Client: The target is a bacterial sporadic carbohydrate cluster protein of the LIC12192 family.

Target sequence: MKGVRGYIFSRSFLGERVPQHVQNIVIRDYCQRNGLHYLLSATEYAMEDCHLILQQVLDELANLDGMILYSLFQLPMDSEIRNRFYDRILSSQKNCYFAVEGLQLNNREDAERIENLWKIKLILPYCLHY

Starting antibody Fv: VH: EVKLHQSGAELVNPGASVKISCKAPGYSSSSKNMEWVKQRPGHGLEWIGEIHPNLGTTNYNEKFKDKATFTADTSSNTAYMQLSSLTSDDSAVYYCAKKNLSYWGQGTTVTVSS VL: DIELTQSPSSMYASLGERVTITCKASQDIRKFLNWFQQKPGKSPKTLIYHTNKLKDGVPSRFSGSGSGQDYSLIISSLEFEDMGIYYCLQYYSLPRTFGGGTKLELK

Here is the predicted structure of the unmutated complex.
């Protein structure tokens, strides 16, 4: 039985700071409730906009059943880079989950839904400032 | 290779309903949607839709949204498709499949008597 | 809905022959295309996913290529067990759609 690799941040994302152990608790709980074999998480470097560990997990996918991110808002800020991530997941036939949002990436329509959530998230600060 | 096991063949009357089951080891734990496909001679293959095992969310091909209803029972690792108001056009082999149609069930033949 | 047009609809080929089957999509599907084989009375068996990725346990004589709207399945040296019907499938958008099939028969 292969398993699902977790992915967490050692840094803030979109103004949120979440301790690593809290991220892992949330991921572990999601995996237990959904019958997923949780492998330990990979932690992204603290450097801003760095996703080297995300890429390393993508390169590991052949040996996994999938991956689970703490939040979909830990994906890269650049939508073109996010679309390449979706293409890697969707072409791999492996699973991808987002623990906080309770979402998964199974098809192109899921990727579009995730992108819509990103658009809303990025617009909200400007709507509250006038 | 993951084995998907479907319920047996059905012979049914017009206007009736039928419920096809598809059991897969680890269905609920994989979190991949169960997909359903119709195959008729001369009409090729048609994707009916999909259901997520734990979330219960569904995507129906618009052509089938008034014909098919998906459910799932996570405790038994079983997905179901109910076909309603059967007509001769519903006579077909129905498949369940997983992982973007990479693993297929053995098929369930539904025959609607005339 | 995205339409897939397969060619040819049927063909005859000899053992050892190189066989090419094509699938044309009505729009760019960015390589989200699978190929599968179906033998009479059997369920489909996926051979190739995402245009050119060989599924585990599938013989290396099978390969796929393509991009945009144009895709091909190639059998480099036909064997007797390769007889059957071949289908393409797009999973770029919902609903998922299938080609009309290509029946491959021994000459």
């Amino acid at each position: 039985m292969k398993g699902v690799r977790g992915y967490i941040f050692s840094r803030s994302f979109l103004g949120e700071r979440v301790p690593q152990h809290v991220q892992n608790i949330v991921i572990r709980d999601y995996c237990q409730r959904n019958g997923l074999h949780y492998l330990l998480s990979a932690t992204e470097y603290a450097m801003e906009d760095c996703h080297l560990i995300l890429q390393q997990v993508l390169d590991e996918l052949a040996n996994l059943d999938g991956m689970i991110l703490y939040s979909l808002f830990q994906l890269p800020m650049d939508s073109e880079i996010r679309n390449r991530f979706y293409d890697r997941i969707l072409s791999s036939q492996k699973n991808c989950y987002f623990a906080v949002e309770g979402l998964q990436l199974n098809n192109r329509e899921d990727a579009e839904r995730i992108e819509n959530l990103w658009k809303i998230k990025l617009i909200l600060p400007y709507c509250l400032h006038y | 290779e993951v084995k998907l096991h479907q319920s047996g063949a059905e012979l049914v009357n017009p206007g009736a309903s039928v419920k096809i089951s598809c059991k897969a080891p680890g269905y609920s734990s994989s979190s991949k949607n169960m997909e359903w496909v119709k195959q008729r001679p001369g009409h090729g293959l048609e994707w009916i839709g999909e259901i997520h095992p734990n979330l219960g969310t569904t995507n129906y091909n618009e052509k089938f949204k008034d014909k098919a209803t998906f459910t799932a029972d996570t405790s038994s690792n079983t997905a179901y498709m109910q076909l309603s108001s059967l007509t001769s056009d519903d006579s077909a082999v129905y498949y369940c499949a997983k992982k973007n149609l990479s693993y297929w069930g053995q098929g369930t033949t539904v025959t609607v008597s005339s | 809905d995205i339409e897939l047009t397969q060619s040819p609809s049927s063909m005859y080929a000899s053992l050892g022959e190189r066989v090419t089957i094509t699938c044309k999509a009505s729009q760019d599907i960015r390589k989200f295309l699978n190929w599968f084989q179906q033998k009479p009375g059997k369920s489909p068996k996926t051979l190739i996913y995402h245009t050119n990725k060989l599924k585990d346990g599938v013989p290396s004589r099978f390969s796929g290529s393509g991009s945009g709207q144009d895709y091909s399945l190639i059998i480099s040296s036909l064997e007797f067990e390769d007889m059957g019907i071949y289908y393409c499938l797009q999973y770029y958008s919902l609903p998922r759609t299938f080609g009309g099939g290509t029946k491959l028969e021994l000459k």

Consultant: All structures and effects of sequence changes described here are inferred from computational predictions, not measured.

Client: Numbering sequentially along each chain, the first candidate combines heavy N59D in CDR-H2, light N34D in CDR-L1 and light Y91N in CDR-L3. How does it fare?

Consultant: The starting design has no reliable placement on the target, so the old residues have no known partners. The candidate is predicted to bind worse. Its placement is also uncertain, and no single change can be blamed.

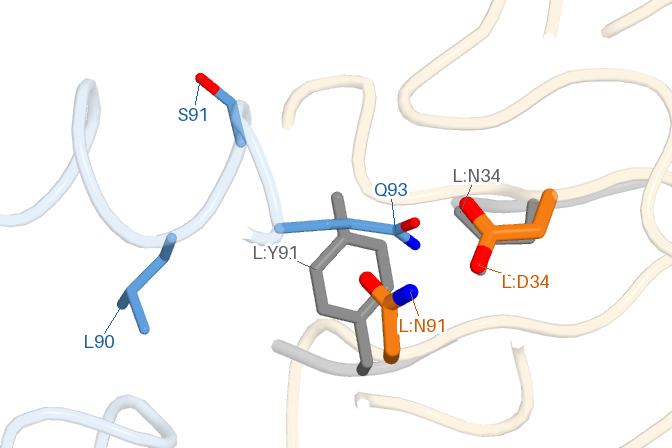
Light Y91N and N34D are shown with target L90, S91 and Q93, with old side chains gray, new ones orange and target residues blue. Throughout, dashed lines are the polar contacts of just the one model drawn; the text counts only contacts that most of the models share.

Client: What about heavy N33I, in CDR-H1?

Consultant: Heavy N33 likewise has no dependable contacts. The change is computed to be unfavorable, and with the binding position still unresolved, there are no contacts to explain why.

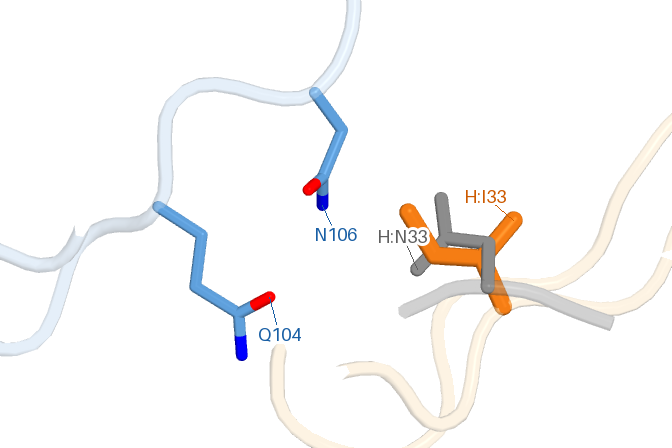
Heavy N33I is shown with target Q104 and N106.

Client: And heavy K99R, in CDR-H3?

Consultant: The lysine has no assignable partner either. This candidate is predicted to bind better and becomes the current lead. A defined pose emerges, with the heavy R99 backbone hydrogen-bonded to target Q93. Arginine keeps the charge and offers more hydrogen-bond donors, though a backbone contact does not explain the preference.

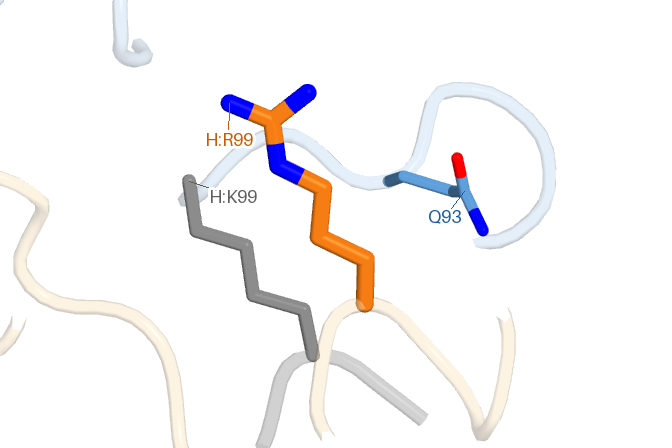
Heavy K99R is shown with target Q93.

Client: On that lead, what does light Y92R do?

Consultant: This CDR-L3 tyrosine rests against target R108. Replacing it is predicted to be very harmful, and the pose becomes uncertain again. An aromatic ring suits an arginine neighbor, whereas another positive charge probably repels it.

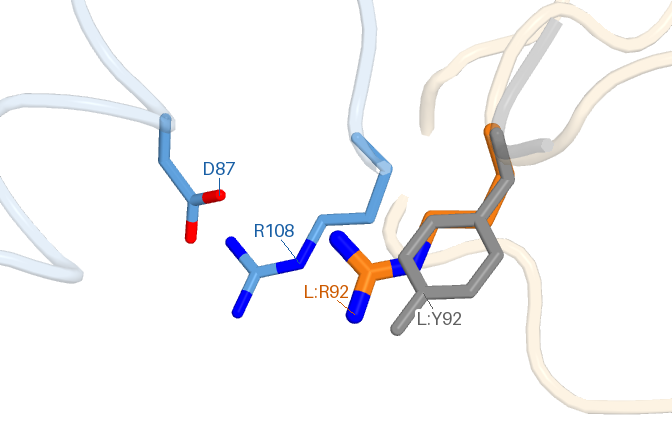
Light Y92R is shown with target D87 and R108.

Client: Next is heavy P53I, in CDR-H2.

Consultant: The proline makes no consistent contact with the target. The change is computed to be strongly favorable, so it joins heavy R99 in the current lead. Isoleucine makes no consistent contact either, but heavy S30 now lies against target D65. The effect may be indirect, with the loss of proline's constraint letting neighboring loops settle differently.

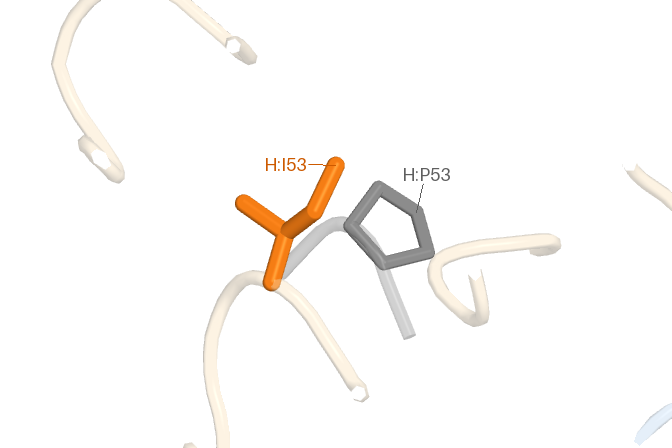
Heavy P53I is shown, with no target residue close enough to draw.

Client: How about heavy K32L, in CDR-H1?

Consultant: The lysine sits against target G35. With leucine, the design is predicted to bind worse. The G35 contact gives way to a faint one with target N95, perhaps because a shorter, branched, nonpolar side chain fits this polar surface poorly.

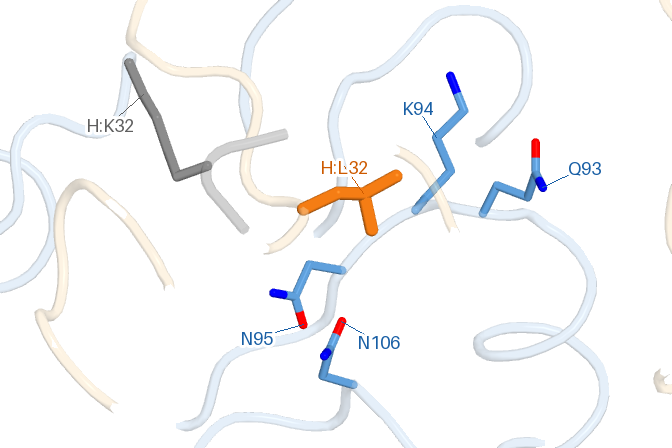
Heavy K32L is shown with target Q93, K94, N95 and N106, the old binder overlaid on the new pose.

Client: What happens next door, with heavy S31N?

Consultant: The serine only grazes target N95. The change is predicted to be harmless, without a clear gain, and is not kept. Heavy N31 contacts N95 and hydrogen-bonds to it through its own backbone, while heavy N33 gains a bond to target Q104. However, heavy S30 loses its backbone bond to N95, so the gains and loss may cancel.

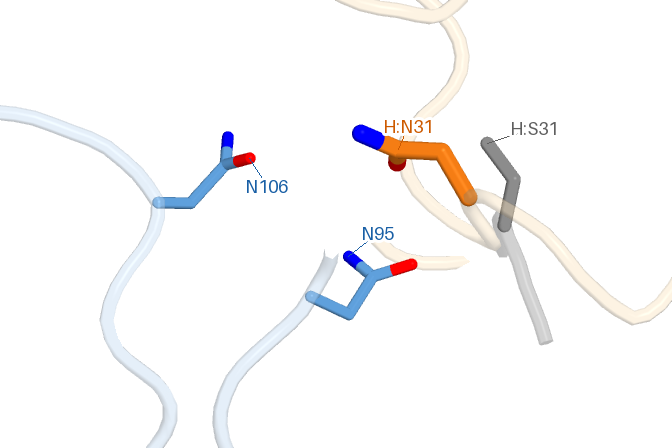
Heavy S31N is shown with target N95 and N106.

Client: And heavy S30T by itself?

Consultant: Heavy S30 lies against target D65 and hydrogen-bonds to that residue's backbone, while its own backbone bonds to target N95 and Y97. Predicted binding is about the same, and the current lead stays. Threonine only brushes D65 and N95, so the contacts do not explain why it is tolerated.

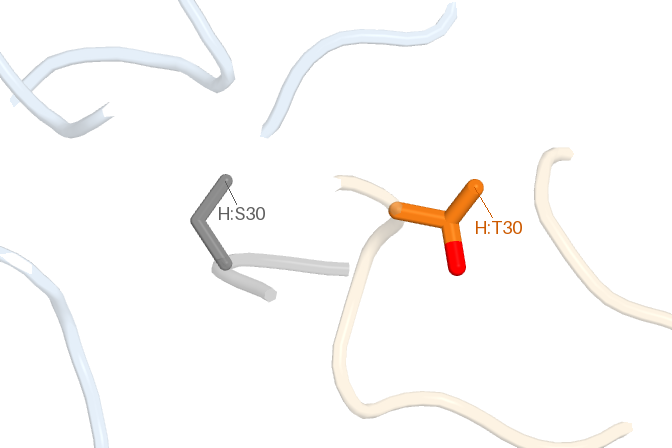
Heavy S30T is shown with the old binder overlaid on the new pose and no target residue close enough to draw.

Client: Suppose heavy S30T and S31N come together with heavy T57S, in CDR-H2.

Consultant: The serines start with the contacts just described, and heavy T57 lightly touches target Q104. The combination is computed to be neutral and is set aside. Heavy T30 meets target D65 and bonds through its backbone to target Y97. Heavy N31 hydrogen-bonds to target N95, heavy N33 bonds to Q104, and heavy S57 keeps the light touch there. These conservative changes seem to trade one polar arrangement for a comparable one.

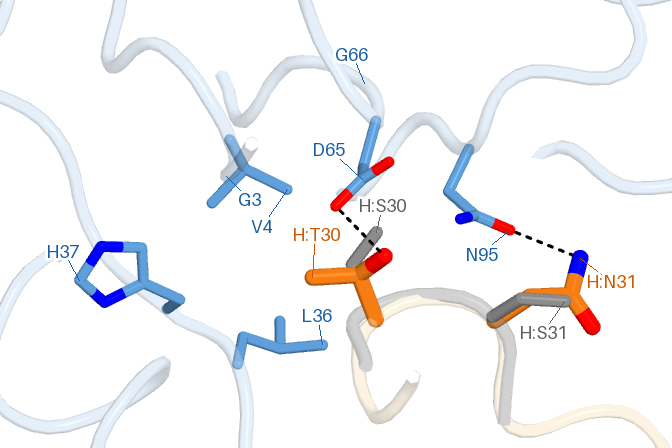
Heavy S30T and S31N are shown with nearby target residues including L36, D65 and N95.

Client: What if the same pair comes with heavy S28T, in CDR-H1?

Consultant: Heavy S28 has no regular partner, unlike S30 at target D65, N95 and Y97, and S31 at N95. Predicted binding again hardly moves, so the current lead stands. Heavy T28 just reaches target G35, and heavy T30 only skims N95. The bonds from heavy N31 to N95 and heavy N33 to target Q104 recur, perhaps offsetting those lost at position 30.

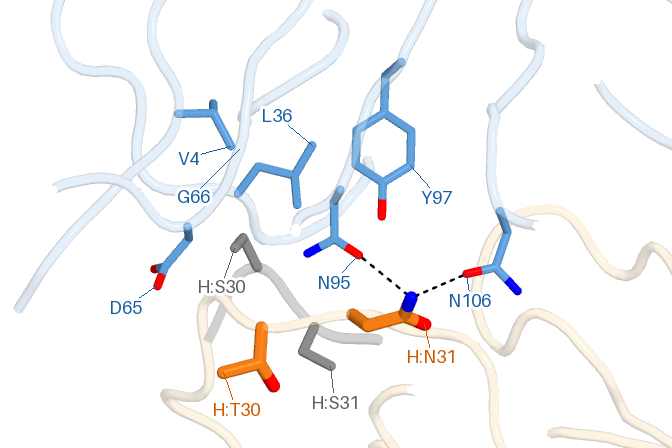
Heavy S30T and S31N are shown with nearby target residues including D65, N95 and Y97.

Client: And heavy S30T and S31N with heavy N33I?

Consultant: The serines begin as before, and heavy N33 has slight contact with target Q104 and N106. Together, the changes are predicted to be helpful, and all three enter the current lead.

Heavy I33 now rests on target N106, heavy T30 lies against target D65, and heavy N31 bonds to the backbone of target Q93. The heavy K32 backbone gains a bond to target N95, heavy N54 bonds to the target G35 backbone, and heavy L55 takes over from N54 in lying against target N34. Bonds from heavy E50 to N106 and heavy S102 to Q93 are lost.

Isoleucine's bulk may help reseat the loops. But N33I alone was computed to be unfavorable in the starting design, so its effect seems to depend on context, and the credit goes to the group.

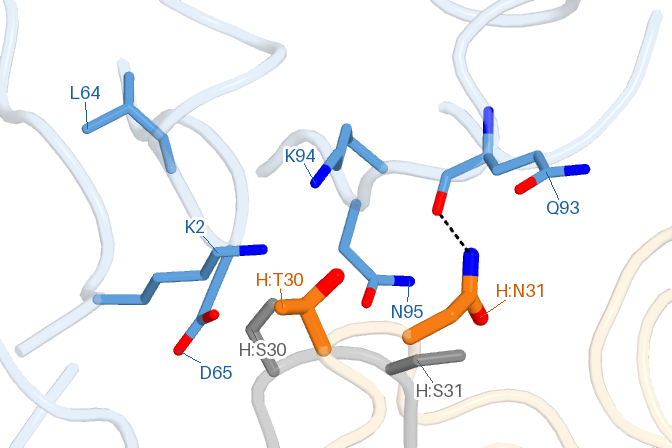
Heavy S30T and S31N are shown with target residues including D65, Q93 and N95, the old binder overlaid on the new pose.

Client: Now take heavy T30V, heavy N54Y and the framework change light Y49F.

Consultant: Heavy T30 contacts target D65, heavy N54 in CDR-H2 bonds to the backbone of target N34 and G35, and light Y49 grazes target Q93. This candidate is predicted to bind much worse.

Heavy V30 contacts D65 and target N95, with a backbone bond to target Y97. Heavy Y54 lies against N34 and G35 without the hydrogen bonds, and light F49 presses on Q93. Heavy N31 and K32 also lose their bonds to Q93 and N95. Added nonpolar contact apparently cannot replace that polar network, though the changes cannot be judged separately.

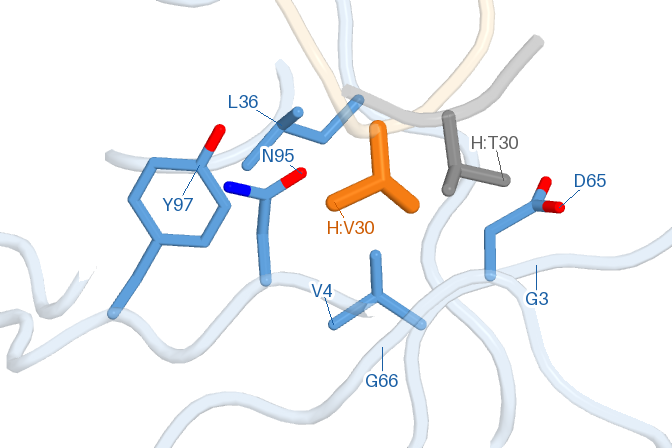
Heavy T30V is shown with target residues including D65, N95 and Y97, the old binder overlaid on the new pose.

Client: What does light K31N do, in CDR-L1?

Consultant: The lysine has no lasting contact with the target. The change is predicted to be harmless but brings no gain, and is dropped. Asparagine finds no partner either, suggesting that this position lies outside the interface.

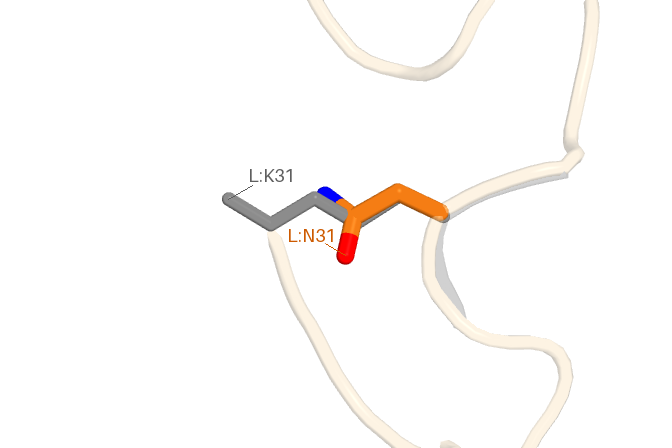
Light K31N is shown, with no target residue close enough to draw.

Client: What about going back to lysine with heavy R99K?

Consultant: In the current lead, the arginine lies against target N106 and hydrogen-bonds to its backbone. The reversal is computed to be highly unfavorable. Lysine merely brushes target Q93. Light Y49 gains contact with Q93, but heavy N54 loses its bond to target G35 and heavy L55 leaves target Q104. Charge alone seems insufficient, and arginine's reach and flat, hydrogen-bonding tip probably matter.

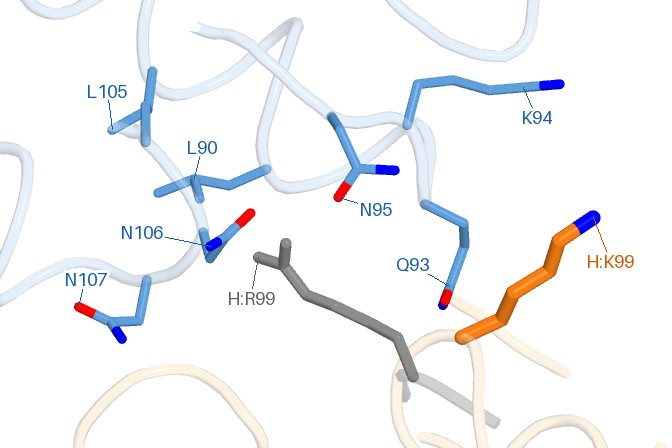
Heavy R99K is shown with target residues including Q93, N95 and N106.

Client: How does heavy T57Y fare?

Consultant: The threonine now hydrogen-bonds to target Q104. Tyrosine is predicted to be very harmful, and the antibody can no longer be placed reliably. Since serine was tolerated in an earlier combination, the likely problem is a large ring where a small hydroxyl side chain fits.

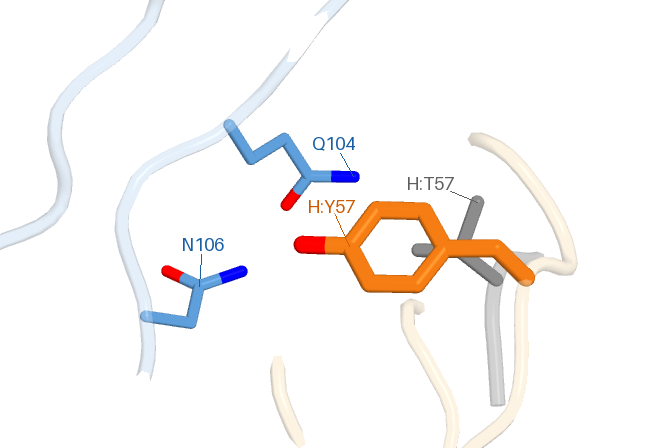
Heavy T57Y is shown with target Q104 and N106, the variant overlaid on the earlier design's pose.

Client: And heavy R99W?

Consultant: Again, this replaces the arginine that contacts target N106 and bonds to its backbone. The candidate is predicted to bind worse, though the drop is smaller than with lysine. Tryptophan settles against target Q93, and heavy S102 regains its bond there. That may compensate in part, but neither replacement keeps the hold on N106.

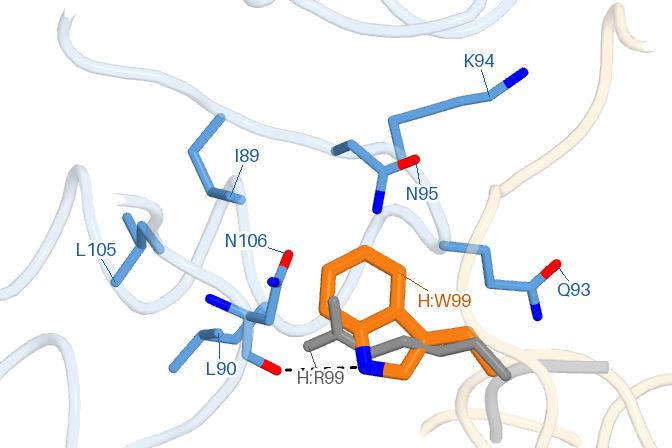
Heavy R99W is shown with target residues including L90, Q93 and N106.

Client: Which design is best overall, and what does this target want?

Consultant: The best carries heavy S30T, S31N, N33I, P53I and K99R. It is predicted to bind much better than the start, with moderate confidence in the modelled interface.

Final sequence: VH: EVKLHQSGAELVNPGASVKISCKAPGYSSTNKIMEWVKQRPGHGLEWIGEIHINLGTTNYNEKFKDKATFTADTSSNTAYMQLSSLTSDDSAVYYCAKRNLSYWGQGTTVTVSS VL: DIELTQSPSSMYASLGERVTITCKASQDIRKFLNWFQQKPGKSPKTLIYHTNKLKDGVPSRFSGSGSGQDYSLIISSLEFEDMGIYYCLQYYSLPRTFGGGTKLELK

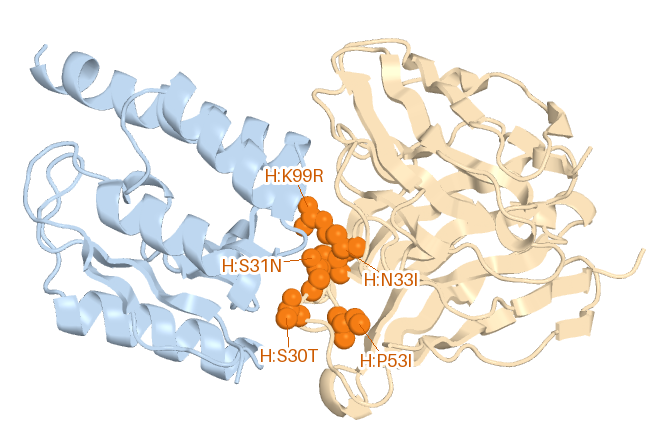
The final complex shows the target in pale blue and the binder in pale orange, with side chains that differ from the start as orange spheres.

Consultant: On the heavy chain, the predictions favor arginine at 99 and, in this setting, isoleucine at 33, both against target N106. They also favor isoleucine over proline at 53, apparently for an indirect reason. Heavy T30, N31 and K32 run along target D65, Q93 and N95, with serine or threonine acceptable at 30. Heavy H52 bonds to target Y97, N54 to the target backbone at N34 and G35, and the small T57 to target Q104, while L55 rests on N34 and Q104.

On the light chain, the predictions favor aromatic Y92 against target R108. Light R30 forms a salt bridge with target D87, though it also lies near the like charge of R108. Light F32 and H50 cover the target helix around S91, and L94 meets target N107 and E109, but these positions are untested.

The predictions argue against arginine at light 92, a large ring at heavy 57, leucine at heavy 32, and lysine or tryptophan at heavy 99. More tentatively, they discourage trading the loops' hydrogen bonds for nonpolar bulk.